Side-chain swaps in a nanobody designed against a DUF2917 domain-containing protein from Inhella gelatinilytica

Target sequence: MLQPRQVWRHRVQRAEKLSVRSGRLWLTREGSLDAPAEDRVLEAGQALFLREGQDWVVEALRPAVFDLRG

Starting nanobody sequence: QVQLVESGGGLVQAGGSLRLSCAASGFISNIVILHWYRQAPGKEREWVAAIAYKGGYTHYADSVKGRFTISRDNAKNTVYLQMNSLKPEDTAVYYCNVNAAKPGELATQYWGQGTQVTVSA

Backbone model:
Amino acid sequence: MLQPRQVWRHRVQRAEKLSVRSGRLWLTREGSLDAPAEDRVLEAGQALFLREGQDWVVEALRPAVFDLRG
Amino acid sequence: QVQLVESGGGLVQAGGSLRLSCAASGFISNIVILHWYRQAPGKEREWVAAIAYKGGYTHYADSVKGRFTISRDNAKNTVYLQMNSLKPEDTAVYYCNVNAAKPGELATQYWGQGTQVTVSA
């Protein structure tokens, strides 16, 4: 769970799915050879696949509960 | 440690413009997000705008969208807040706030001392 405006930096060690259970998350990452830079805003019920080696910055725009599944 | 210095505040008439600067120094390599906040007398501190250091993506509070622009000059380690079409309601002390984190960490927040913006009718 992240509190409002709390920021977490997540290095993805193996492919995983981030799913938002409640709240709102803002996720950003820099680009790589395989993919351009990206930002996403996820609401409850939305998910994002995270790839091994990616370095995501995650901020809660509202109090947020999410899970990570490999 | 990260040190932040805001500048660019002042007195301006409604409809005018100001540009605020937030210069970061110290151990700045892990800054990942910078926010601008503001606090008017007798009110709670209010989030205004954010810029992500990775990709340069930005977000704004609804009250300032279309009027304020946040930007970053990497070479100077400085983030700006361009404030156009200023209203008396924008009167506040403006603070920059950075979030710094190594991979895998919750960020540590650092705050500047603030710069006063006063918008006269």

The site lay mostly on the target's strands. Initially, the binder's CDR3 ran along target Q6 to R11, forming backbone hydrogen bonds with V7 and R9. CDR1 met target R5, V7, R9, W26, V57 and E59, while CDR2 covered target W26, T28 to E30 and A37 to D39. All structures and binding outcomes here were computed, and none was measured experimentally. Numbering is sequential along each chain rather than by an antibody scheme, and every swap was in the binder.

In candidate 1, with Y to G at position 57 and L to I at position 106, the predicted hold on the target was stronger than at the start. Glycine gave up the tyrosine's hydrogen bonds to the backbone of target A37 and E38, while binder H59 gained one to target D39. Isoleucine, like leucine, lay against target Q6 and W8. Neither swap could be credited alone, and both entered the running best.

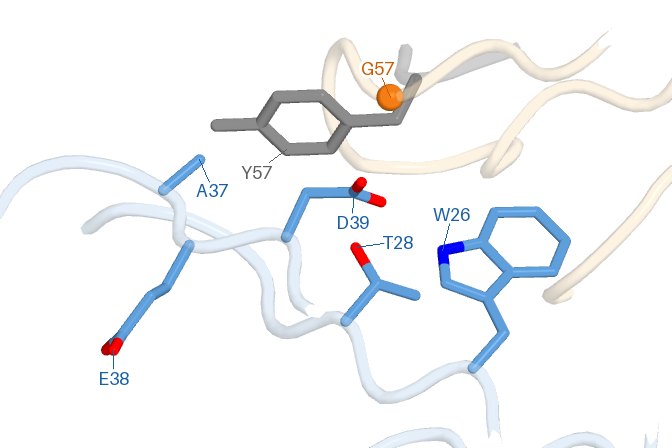
Y to G at position 57 near target W26, T28 and A37 to D39, with the old side chain gray, the new residue orange and target residues blue. In every panel, a dashed line is a polar contact in that particular model; some don't hold up in repeat predictions, and the text doesn't count them.

Candidate 2 changed G to N at position 104, and predicted binding was enhanced. The backbone hydrogen bond with target R9 remained, and asparagine added a bond to the backbone of target R11, probably securing CDR3 further along the strand. The swap was carried forward.

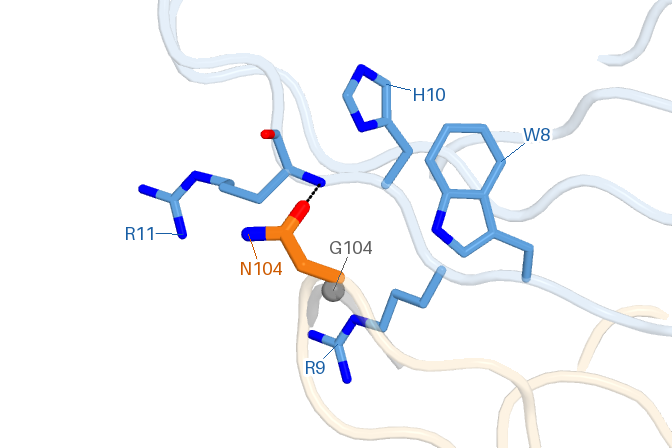
G to N at position 104, with target W8 to R11.

Candidate 3, K to D at position 54, gave no appreciable change in predicted binding. Both side chains touched target E30. Aspartate also bonded to its backbone but brought like charges together, effects that may have cancelled. Lysine stayed.

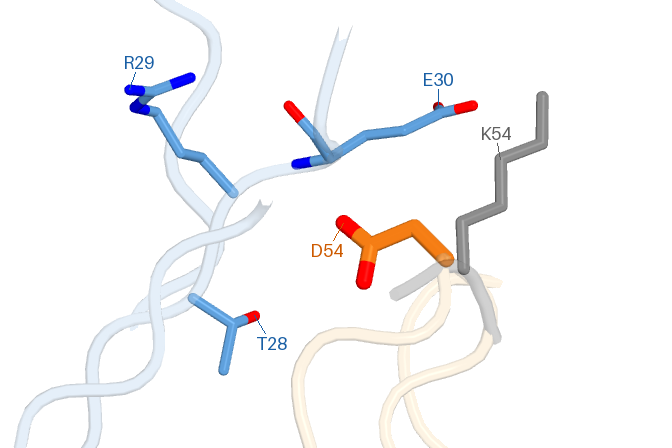
K to D at position 54, with target T28 to E30.

In candidate 4, with K to Q at position 54, the modelled hold was essentially unchanged. Neutral glutamine rested against target E30 as lysine had, suggesting that the positive charge contributed little. The swap was not adopted.

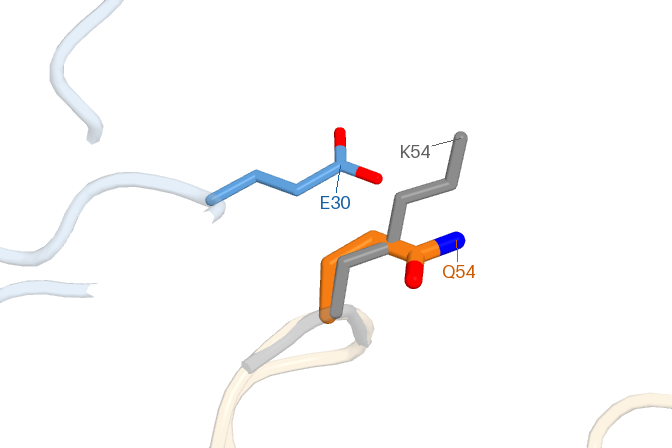
K to Q at position 54, beside target E30.

Candidate 5 changed N to F at position 104 and A to Y at position 107, and predicted binding was severely impaired. The complex could not be modelled reliably, leaving no new contacts to interpret. The replaced residues had paired with the backbone of target R9 and V7, where an aromatic ring may not have fitted. Both swaps were dropped.

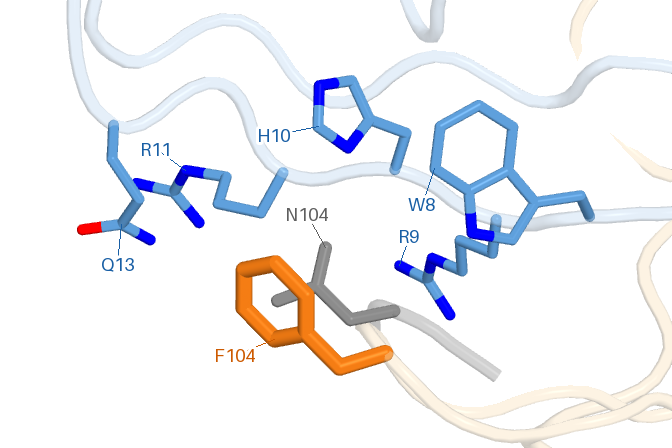
N to F at position 104, with target W8 to R11 and Q13.

Candidate 6, G to P at position 56 with T to N at position 108, was a better binder in the prediction. Where glycine had made no lasting contact, proline nestled against target A37, E38 and D39, and its backbone bonded to target T28. Binder H59 lost its bond to target D39. Neither residue at 108 engaged the target steadily, making added packing and a stiffer CDR2 the likelier explanation, although proline was not tested alone. Both swaps joined the running best.

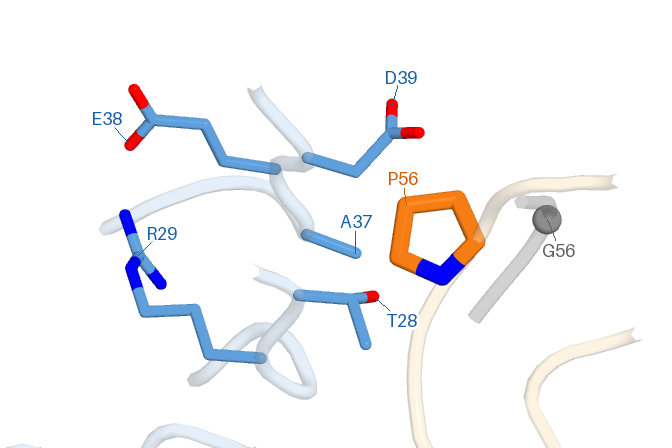
G to P at position 56, with target T28 and A37 to D39.

In candidate 7, with N to D at position 104, the predicted hold was about the same. Aspartate preserved the bonds that asparagine now made to target H10 and the backbone of R9 and R11, so hydrogen bonding seemed to matter more than charge. Asparagine was retained.

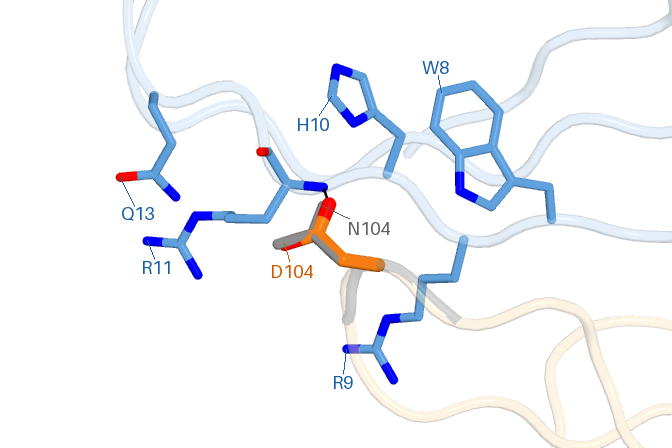
N to D at position 104, with target R9, H10 and R11.

Candidate 8 changed H to N at position 35, and computed binding was impaired. This CDR1 position exchanged a hydrogen bond to target E59 for one to target R5, and binder A52 left target T28. Histidine's bond to the carboxylate may have been the more valuable, and histidine stayed.

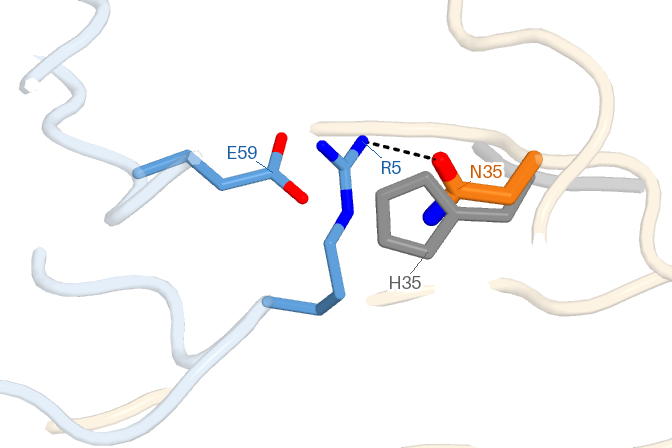
H to N at position 35, with target R5 and E59.

Candidate 9, G to R at position 57 with Q to T at position 109, was predicted to be a worse binder. Arginine reached target D39, but binder A52 and P56 lost interactions with target T28, as though the added bulk had displaced CDR2. Position 109 also lost a glancing contact with target R5. Neither swap was kept.

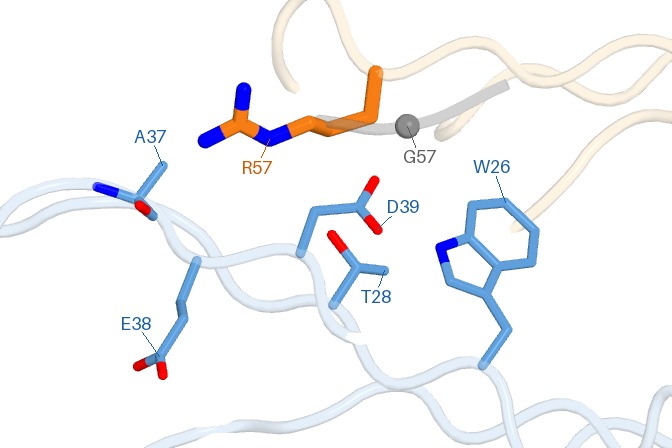
G to R at position 57, with target W26, T28 and D39.

In candidate 10, with N to E at position 104 and I to T at position 106, the expected hold was much as before. Glutamate maintained the bonds to target R9, H10 and R11. The smaller threonine touched target Q6 but no longer W8, a loss that was either minor or compensated. The running best stood.

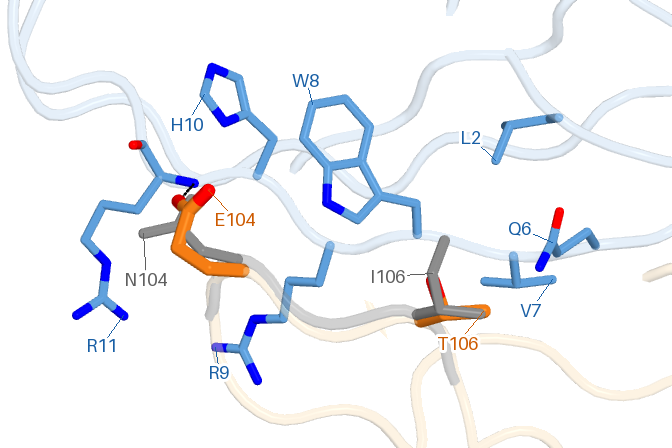
N to E at position 104 and I to T at position 106, with target Q6 to R11.

Candidate 11 changed P to G at position 56 and I to L at position 106, and predicted binding suffered. These reversions removed proline's contacts with target T28 and A37 to D39, and left position 106 touching target W8 without Q6. This was consistent with a useful proline but did not isolate it. Both were discarded.

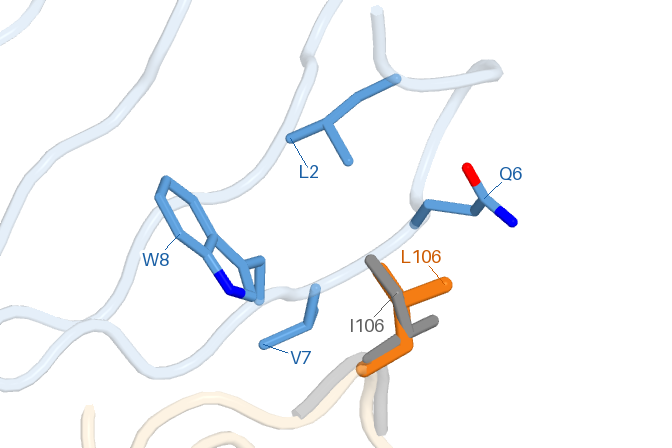
I to L at position 106, with target L2 and Q6 to W8.

Candidate 12, N to T at position 99 with E to P at position 105, gave a far worse predicted binder. No dependable bound arrangement emerged. Binder N99 had rested on target V7, and binder E105 had paired with the backbone of target R9. Proline lacks an amide hydrogen and could have disrupted that pairing, though threonine may also have contributed. Neither was retained.

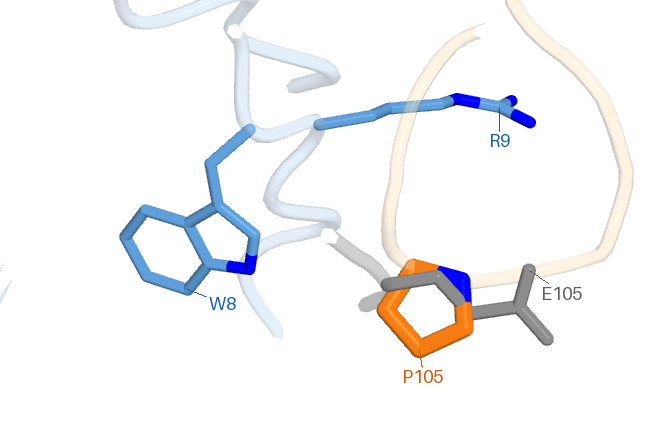
E to P at position 105, with target W8 and R9.

In candidate 13, with I to H at position 33 and A to G at position 107, the modelled hold was much weaker. Histidine formed hydrogen bonds to target T28 and E59, but both positions lost their packing against target V7, and binder P56 lost its bond to target T28. New polar contacts apparently could not replace nonpolar cover of the valine. The pair was rejected.

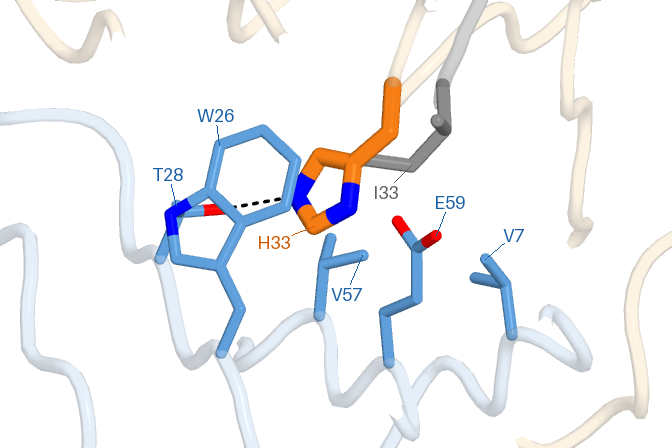
I to H at position 33, with target V7, W26, T28, V57 and E59.

Candidate 14 changed P to R at position 56 and A to F at position 101, and predicted binding fell sharply. Arginine kept proline's contacts and added a salt bridge to target D39. Phenylalanine spread over target V7 to R9, but hydrogen bonds to R9 from the backbone at 101 and from binder N30 disappeared. Those losses, or a more flexible CDR2, may have outweighed the gains. Neither swap was adopted.

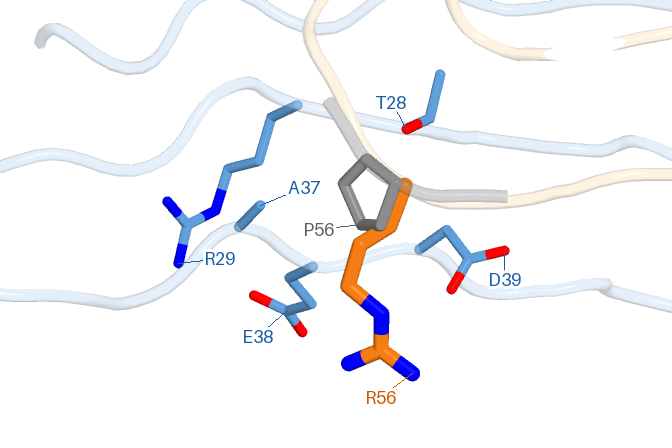
P to R at position 56, with target T28 and A37 to D39.

Candidate 15, A to P at position 52 with P to G at position 103, was computed to be a worse binder. Proline met target W26 and T28 as alanine had, although binder A50 lost contact with that tryptophan. Glycine only grazed target R9 and R11, against which the former ring had rested. Poorer packing in either loop could have been responsible, and both swaps were dropped.

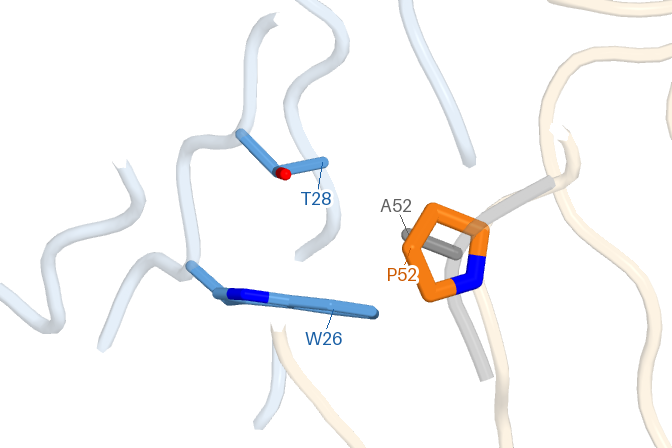
A to P at position 52, with target W26 and T28.

In candidate 16, with G to D at position 57, the predicted hold was far weaker. Aspartate pressed against target D39, which glycine had only brushed, and binder A52 and P56 lost interactions with target T28. Charge repulsion probably compounded the crowding inferred for arginine. Glycine stayed.

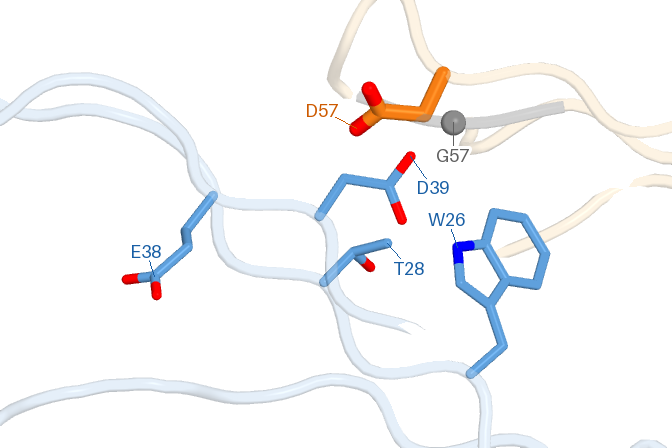
G to D at position 57, with target W26, T28, E38 and D39.

Candidate 17 changed V to L at position 32 and A to N at position 107, and modelled binding was greatly impaired. Leucine added target V7 and R9 to valine's contact with target V57, and asparagine added a bond to the V7 backbone. Although binder A52 left target T28, the contacts did not explain so large a decline. The pair was discarded.

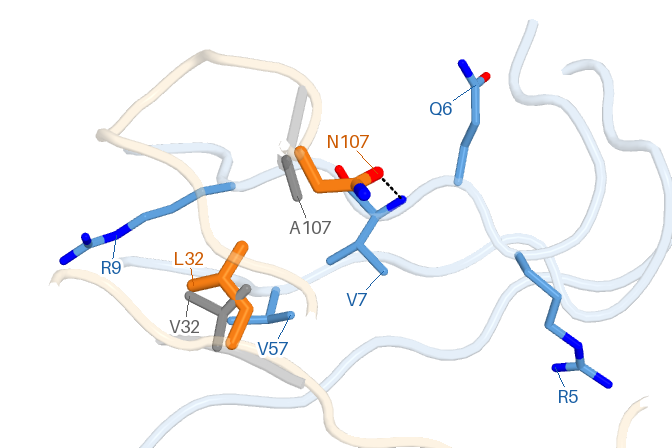
V to L at position 32 and A to N at position 107, with target V7, R9 and V57.

Candidate 18, G to D at position 55 with A to S at position 101, gave a much worse predicted binder. Aspartate lay against target T28 to E30, which glycine had skimmed, bonding to the E30 backbone but approaching its negative charge. Serine kept alanine's backbone bond to target R9 but lost the packing. Either change might have been costly, and neither was kept.

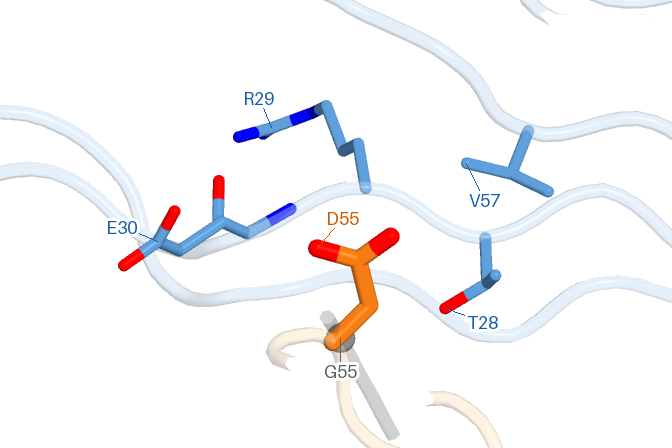
G to D at position 55, with target T28 to E30 and V57.

The best design overall was candidate 6, predicted to bind far better than the start. It carried G to P at position 56, Y to G at position 57, G to N at position 104, L to I at position 106 and T to N at position 108.

Final nanobody sequence: QVQLVESGGGLVQAGGSLRLSCAASGFISNIVILHWYRQAPGKEREWVAAIAYKGPGTHYADSVKGRFTISRDNAKNTVYLQMNSLKPEDTAVYYCNVNAAKPNEIANQYWGQGTQVTVSA

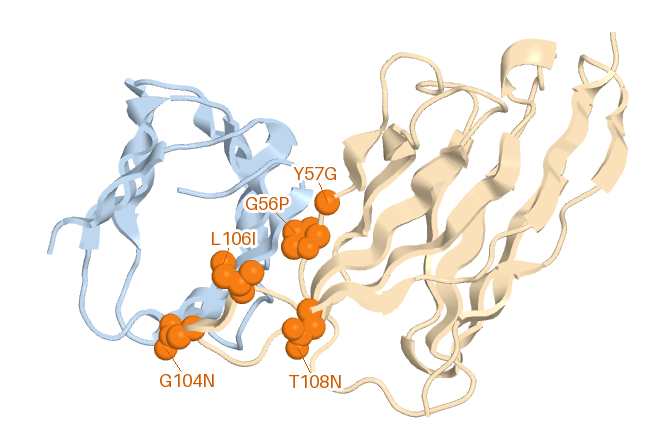
The final complex, with the target pale blue, the binder pale orange and side chains that differ from the start as orange spheres.

The predictions favored a CDR3 whose backbone bonded to target V7 and R9 through binder positions 101, 104, 105 and 107. Position 104 suited a polar side chain reaching target H10 and R11: asparagine, aspartate or, in a paired swap, glutamate. Compact nonpolar residues supplied packing, with binder V32 and I33 on the patch of target V7, W26 and V57, and binder A101, P103, I106 and A107 along the strand. Histidine was preferred to asparagine at 35, facing target E59. In CDR2, the favored combination was A52, P56 and G57 around target W26, T28 and A37 to D39, while position 54 tolerated either charge or none.

The predictions disfavored aspartate at binder position 57, beside target D39. On the less direct evidence of paired swaps, they also disfavored aspartate at 55, arginine at 57, histidine at 33, proline at 105 and replacement of the alanines at 101 and 107. Designs that gained contacts while giving up existing ones with target V7, R9 or T28 were generally predicted to bind less well.